Substitutions in a minibinder against a BMC domain protein

The target was a BMC domain-containing protein from Bacillaceae, represented by this sequence: MRKTVGMIETIGIATAIEATDRMLKTADVKLFQVNKTDPALITTYIAGDVTAVYAAIEVGKQTAEQTGALVAYSVISAADGQTLERLIVE

The starting design was a minibinder of 64 residues: MSNEEKERYKRELIAGLKAIPGASPSIIKLGELMINSMVNTDSEQSIADFIKEFIEAVKEYVNQ

Folding the sequences together gives this model.
């Protein structure tokens, strides 16, 4: 039921392309959102099982670090499982 | 732009992405999601400039 979400924020289109391509090829995760802030600040969001998300984020992190373009990364649950189950009555 | 004009513009830009030789489904999805984010906040000219840069970066990446 519960999905894990990973996020990585990078500087530059080229880094975002490589990091995203490698993340999605490395693990069974889905890219579901991308935010662009300023011309070069790009945040990508992936979802999947907890193990897959951690593996993908590690690859994206390493990719961005190689170019000095990593700004941030995070792994979080999409929602509290007990809270989500209680709210999803509909 | 009206919502209908935004949707038409999105389709045109996405078609351009899909035409890039060698671009993987992952890269095309990345571009699509960026376009979706930008059409609500950016000017038509700013989106066009960004997408041109994105396409060139994809071409460079796939030709490595």
């Amino acid at each position: 039921m519960r999905k894990t979400v990973g996020m990585i924020e990078t500087i530059g289109i080229a880094t975002a392309i490589e990091a995203t391509d490698r993340m999605l090829k490395t693990a069974d995760v889905k890219l579901f959102q991308v935010n662009k802030t300023d011309p070069a600040l790009i945040t990508t969001y992936i979802a999947g099982d907890v193990t897959a998300v951690y593996a993908a984020i590690e690859v994206g992190k390493q990719t961005a670090e190689q170019t000095g373009a990593l700004v941030a990364y995070s792994v979080i649950s999409a929602a509290d499982g007990q809270t989500l189950e209680r709210l999803i009555v509909e | 732009m009206s919502n209908e004009e935004k949707e038409r513009y999105k389709r045109e830009l996405i078609a351009g992405l899909k035409a890039i030789p060698g671009a993987s489904p992952s890269i095309i999805k990345l571009g699509e999601l960026m376009i979706n984010s930008m059409v609500n906040t950016d000017s038509e000219q700013s989106i066009a400039d960004f997408i041109k840069e994105f396409i060139e970066a994809v071409k460079e990446y796939v030709n490595q």

Everything said here about structures and binding came from computational prediction, not from measurement.

The site had a helical side, carrying the target's I13, I17, T20, D21 and L24, and a strand side, running from L31 to K36. The binder's second helix lay across both, with L30 reaching between them and L33 along the strand. Its third helix set F50, F54, V58 and Y61 against the target helix. Each trial was built on the best design so far, the current lead, and compared with it.

Trial 1 made F54L in the binder's third helix, and predicted binding was weaker. The phenylalanine had covered the target's I13 and I17, whereas leucine reached only I13. The binder's I27 and V58 also came away from I17, and its S24 lost a hydrogen bond to target D21. New contacts with the target's I13 and K36 apparently could not make up for the poorer coverage of I17. F54 stayed.

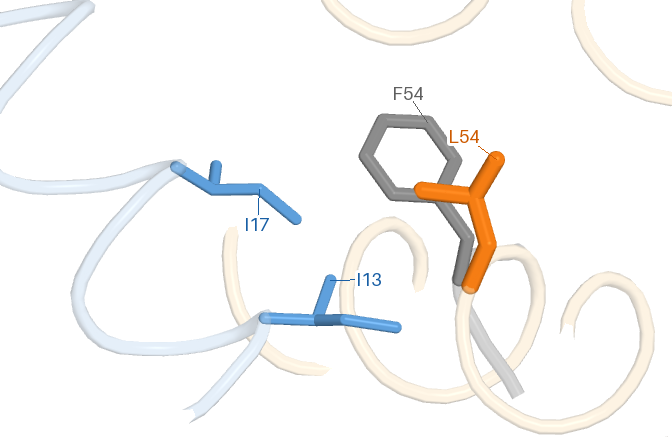
F54L beside target I13 and I17, with the old side chain in gray, the new one in orange and target residues in blue. Only one of the repeated predictions is pictured each time, with dashes for its possible hydrogen bonds; the discussion ignores those that don't recur across predictions.

Trial 2 paired M34A in the second helix with A57Q in the third, and was predicted to be neutral. Methionine had rested against the target's V34 and I42, while alanine only grazed V34. Glutamine extended to target I13 and A14, and binder S37 gained a hydrogen bond to the backbone of target K36. Gains and losses may have cancelled, and the starting design remained the current lead.

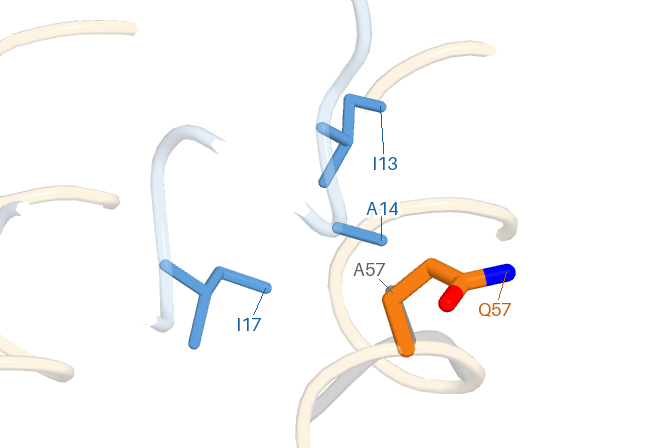
A57Q with target I13, A14 and I17.

In trial 3, S26I, early in the second helix, left predicted binding about the same. Serine had touched target L24, and isoleucine added T20 and K25. However, the binder's S24 and I27 both lost their hold on target D21, so the bulkier side chain seemed to trade one set of contacts for another. It was not kept.

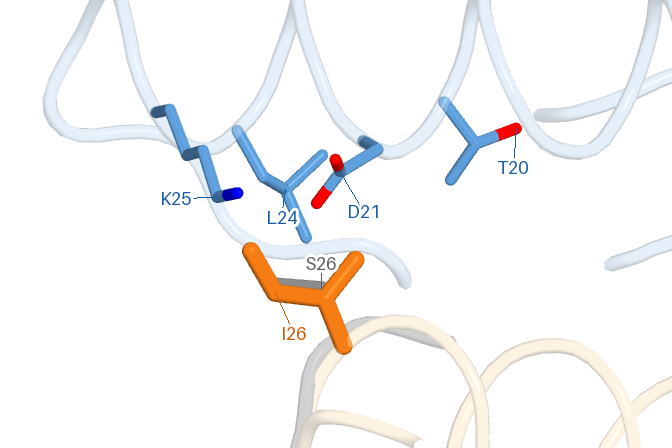
S26I with target T20, D21, L24 and K25.

Trial 4 combined K29I in the second helix with E53I and V58W in the third, and the set was computed to make little difference. The isoleucines at 29 and 53 settled against target L31 and I13, respectively, and tryptophan reached D21 as well as I17. Despite these and other gains, the binder's S24 and I27 let go of target D21, and its L30 left target V34. More hydrophobic surface brought no net advantage, and the set was dropped.

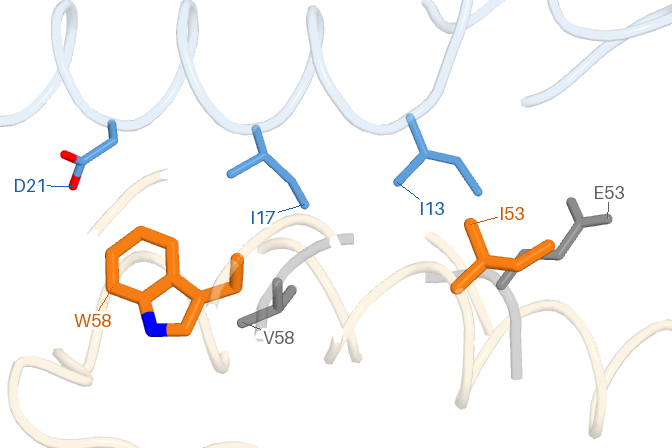
V58W and E53I with target I13, I17 and D21.

Trial 5 introduced I14V in the first helix, which was predicted to boost binding. Neither residue made a lasting contact with the target. Elsewhere, binder S37 came against target N35 and formed a hydrogen bond to the K36 backbone. Removing one carbon may have adjusted how the binder's helices sat together, although that was only an inference. This design became the current lead.

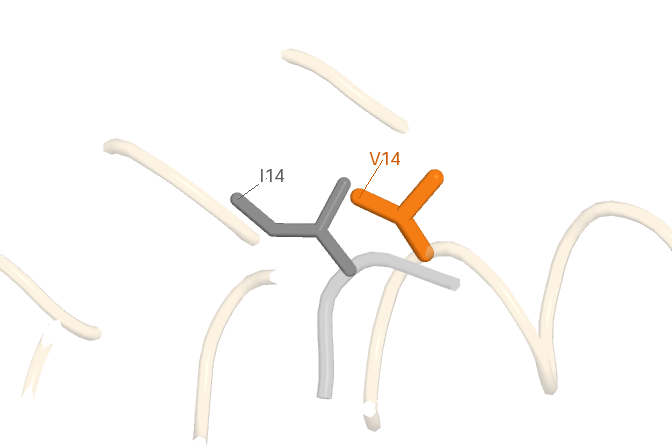
I14V, with the old binder laid onto the new pose and no target residue near enough to draw.

Trial 6, R8E in the first helix, was predicted to be deleterious. This position also lay off the interface before and after, yet binder S37 lost its contacts with target N35 and K36. The charge reversal may have disturbed interactions within the binder. Those S37 contacts had now come and gone with the outcome, though the hydrogen bond alone had also appeared in unsuccessful variants. R8 was retained.

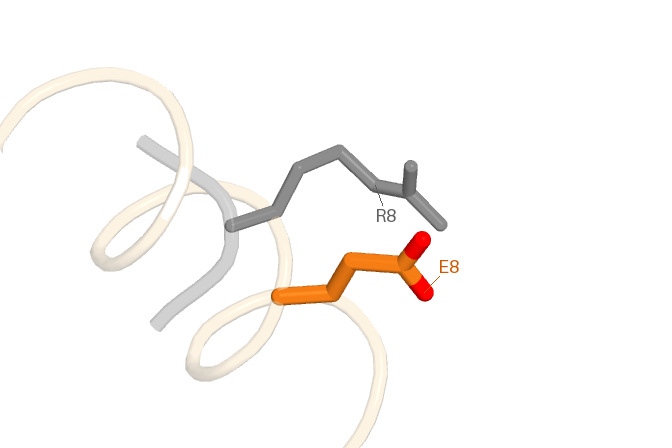
R8E, with the old binder laid onto the new pose and no target residue near enough to draw.

Trial 7 joined S26G to A57Q, and the pair was computed to be favorable. Glycine gave up most of serine's contact with target L24, while glutamine lay against target I13, which alanine had hardly reached. Binder K29 now met target L31, and binder M34 took over from F50 in contacting target K36. Neither substitution was tried alone, and A57Q had earlier been part of a neutral pair, so the credit could not be divided. Both were carried forward.

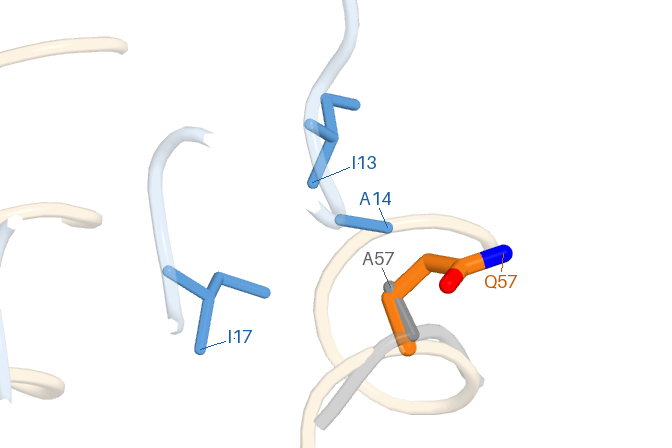
A57Q with target I13, A14 and I17.

In trial 8, G26W was predicted to diminish binding. Where glycine had made only glancing contact, tryptophan spread over the target's I17, T20, D21 and L24. Binder I27 lost both I17 and D21, and the S24 hydrogen bond disappeared, despite new contacts on the target strand. The large ring probably displaced its neighbor more fully than isoleucine had, since S26I had left I27 on target I17. Glycine stayed.

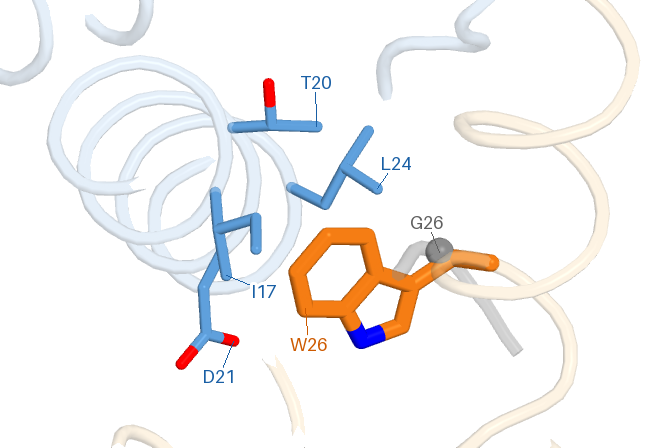
G26W with target I17, T20, D21 and L24.

Trial 9 made L33M, M34E and F54V, and predicted binding was far weaker. Methionine at 33 preserved leucine's contacts with target L31 through V34. Glutamate at 34 largely lost the packing against target V34, K36 and I42, and placed a charge near nonpolar side chains. Valine at 54 lost target I17, as leucine had. The latter two substitutions were plausible causes, but neither was isolated, and all three were discarded.

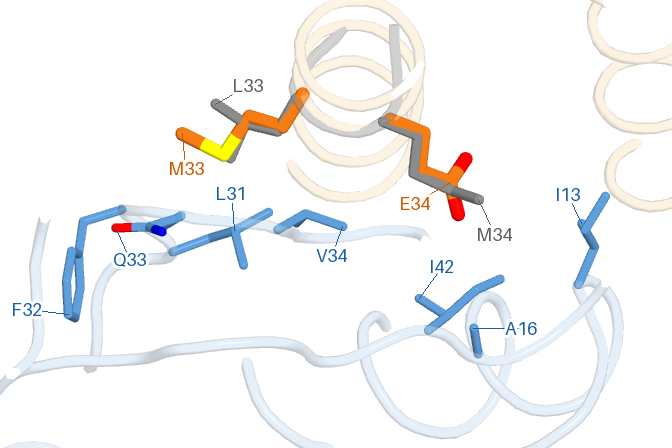
L33M and M34E with target I13, A16, L31 through V34, and I42.

Trial 10 brought together E5K, M34A and V39L, a combination predicted to be beneficial. Binder positions 5 and 39, in the first and second helices, had no persistent target contact in either form. Alanine at 34 surrendered most of methionine's packing, while binder F50 regained target K36. The contacts did not readily explain the improvement, though they suggested that methionine was dispensable here. All three substitutions entered the current lead.

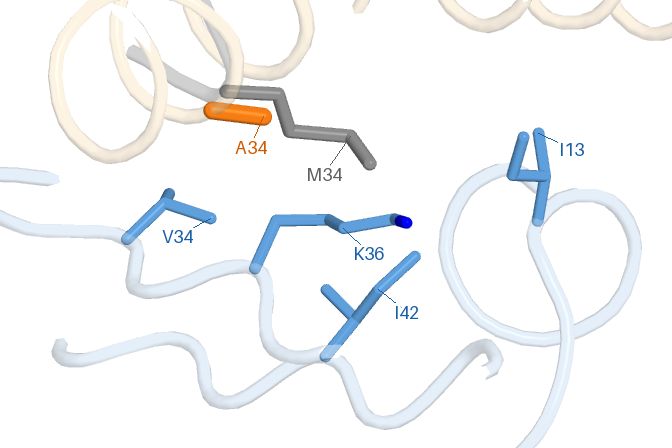
M34A with target I13, V34, K36 and I42.

Trial 11 tested L33N, F50I and E53D, which together were computed to be strongly unfavorable. In the current lead, L33 had lain along the target strand, F50 had bridged target I13 and K36, and E53 had touched I13. The variant could not be placed reliably, so its contacts were unknown. Making the strand contact polar while shrinking two side chains beside I13 may have removed too much support. The set was rejected.

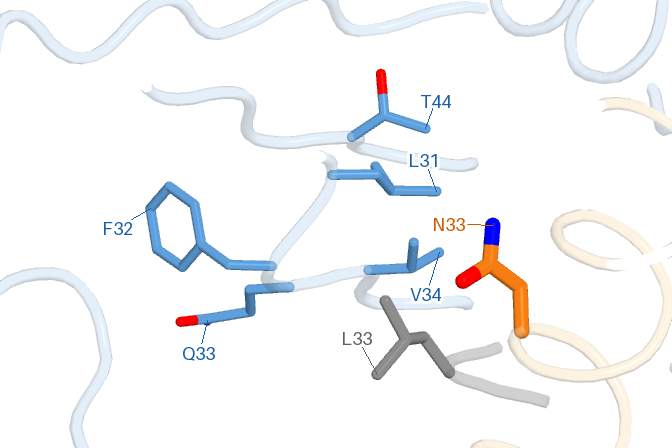
L33N with target L31 through V34 and T44, the variant laid onto the earlier design's pose.

With S24A, L30Y and A34E in trial 12, predicted binding fell sharply. Alanine in the binder's loop could not hydrogen-bond to target D21. Tyrosine kept leucine's partners and added target A16, and glutamate met target V34 and K36. Yet binder K29 and S37 both lost their contacts with the strand. The larger side chains may have wedged the second helix away from it, although no single culprit could be named. None was kept.

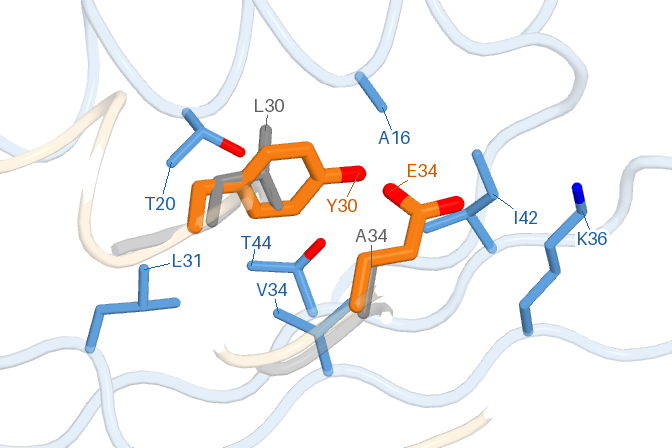
L30Y and A34E with target A16, T20, L31, V34, K36, I42 and T44.

Trial 13, comprising A15D, D42E and Q57K, was predicted to be neutral. Binder position 15 stayed clear of the target, and loop position 42 still held a negative charge near target D38. Lysine at 57 leaned on target I13 as glutamine had, presumably through its hydrocarbon stem. The interface was essentially preserved, and the current lead stood.

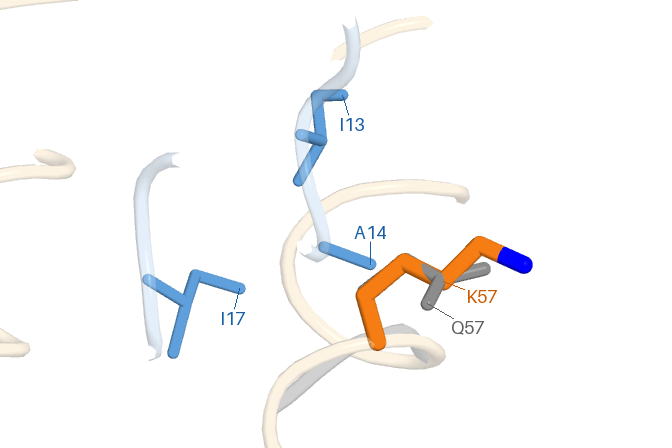
Q57K with target I13, A14 and I17.

Trial 14 made Y61V near the end of the third helix, and this was predicted to diminish binding greatly. Tyrosine had lain against the target's I17, E18 and D21 and formed a hydrogen bond to D21. Valine retained only I17. Since nothing else was substituted, the loss belonged to this position, probably reflecting both the missing ring and the missing hydroxyl. Y61 remained.

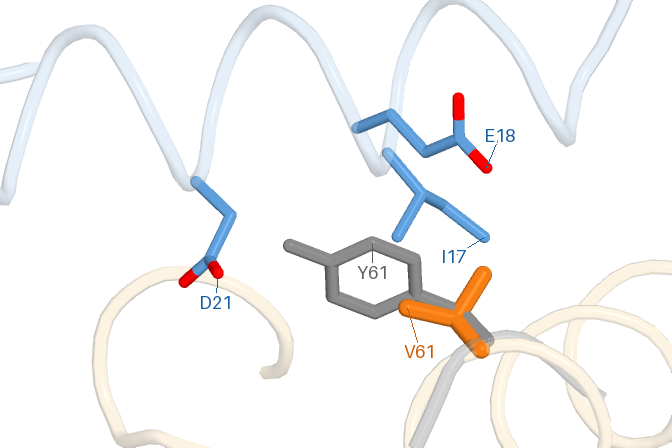
Y61V with target I17, E18 and D21.

In trial 15, S24T left predicted binding essentially unchanged. Threonine only brushed target D21 and K25, and despite its hydroxyl it did not reproduce serine's hydrogen bond to D21. That bond from the loop therefore seemed to contribute little by itself. The current lead kept its serine.

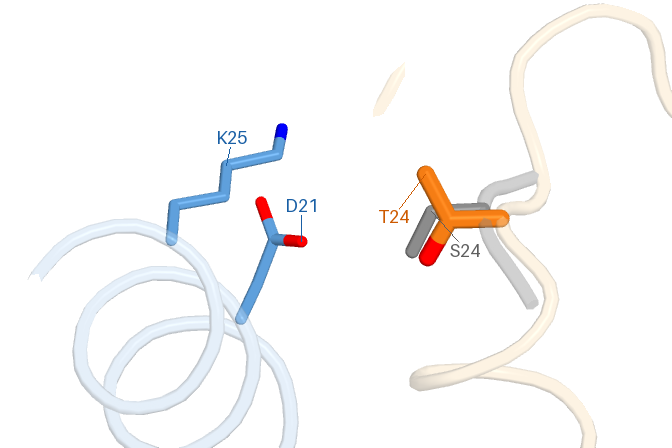
S24T with target D21 and K25.

Trial 16 shortened two third-helix side chains with I51V and V58A, and was computed to be neutral. Binder position 51 had no regular target partner either way. Alanine at 58 nearly lost target I17, while binder L30 gained target A16 and binder Q57 gained target A14. Position 58 appeared tolerant, having now held both tryptophan and alanine in neutral combinations. The pair was not adopted.

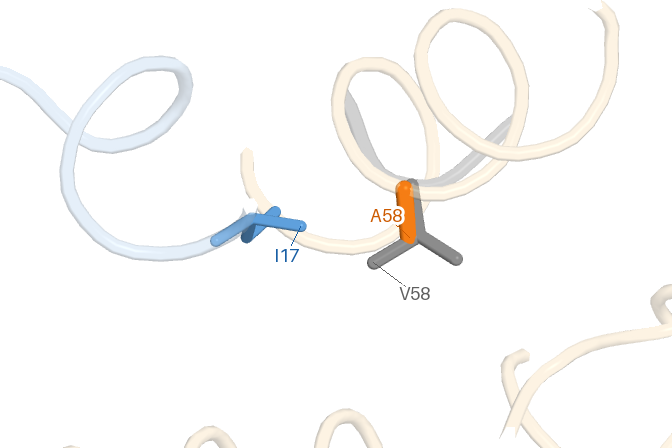
V58A with target I17.

Trial 17 combined L30K, S37D and Y61W, and was predicted to be severely deleterious. No dependable arrangement of the complex emerged, leaving only the old contacts to reason from. Lysine would bring a charge among the target's I17, T20, L31 and V34. Aspartate might disrupt the hydrogen bond to the target's K36 backbone, and tryptophan lacked tyrosine's hydroxyl for target D21. Any of these could have contributed, and none was carried forward.

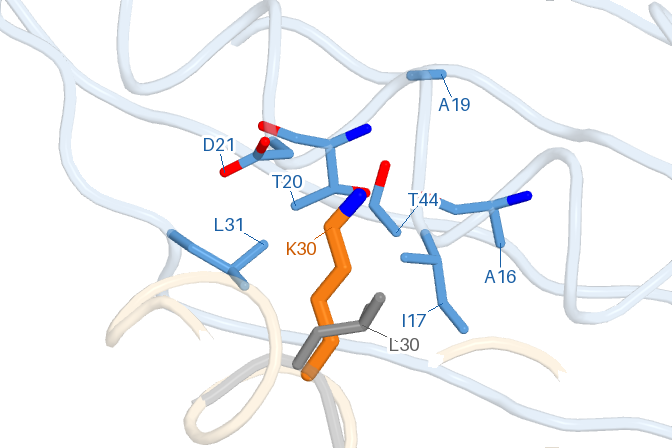
L30K with target A16, I17, A19, T20, D21, L31 and T44, the variant laid onto the earlier design's pose.

Trial 18 paired S37A with Y61R, and predicted binding was much weaker. Alanine lost serine's close contact with target N35 and its hydrogen bond to the K36 backbone. Arginine formed a salt bridge with target D21 and still touched E18, but it sat near the like-charged target K25 and left I17, as did binder V58. The salt bridge evidently did not compensate for the combined losses, and the current lead was retained.

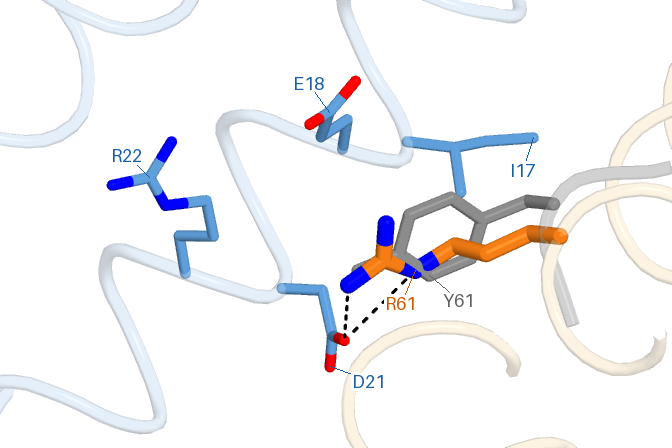
Y61R with target I17, E18, D21 and R22.

The best design overall came from trial 10. It carried E5K, I14V, S26G, M34A, V39L and A57Q, its interface was modelled with confidence, and its predicted binding was far stronger than that of the starting design. Its sequence was: MSNEKKERYKRELVAGLKAIPGASPGIIKLGELAINSMLNTDSEQSIADFIKEFIEQVKEYVNQ

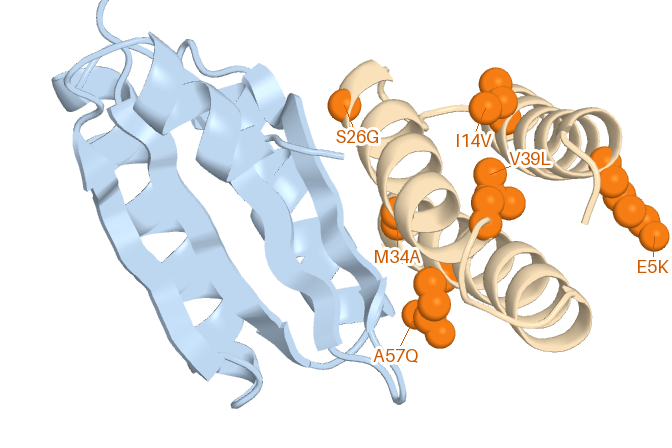
The whole final complex, with the target in pale blue, the binder in pale orange and side chains that differ from the start as orange spheres.

Taken together, the predictions favored a binder that covered the target's I13 and I17 while staying close to the strand from L31 to K36. The clearest evidence supported two aromatic residues on the binder: F54, spanning both isoleucines, and Y61, combining packing on I17 with a hydrogen bond to target D21. Evidence from combined substitutions, and thus less certain, supported leucines at binder positions 30 and 33, phenylalanine at 50, and a serine at 37 able to bond to the strand backbone. Small residues at 26 and 34 and glutamine at 57 belonged to favorable combinations, and valine at 14 helped from outside the interface.

The predictions disfavored shrinking the binder's F54 or Y61, placing tryptophan at 26 and reversing the charge at 8. They also went against every combination that put lysine or tyrosine at 30, asparagine at 33 or glutamate at 34. Extra bulk brought no predicted benefit when it cost neighboring residues their contacts with the target's helix or strand.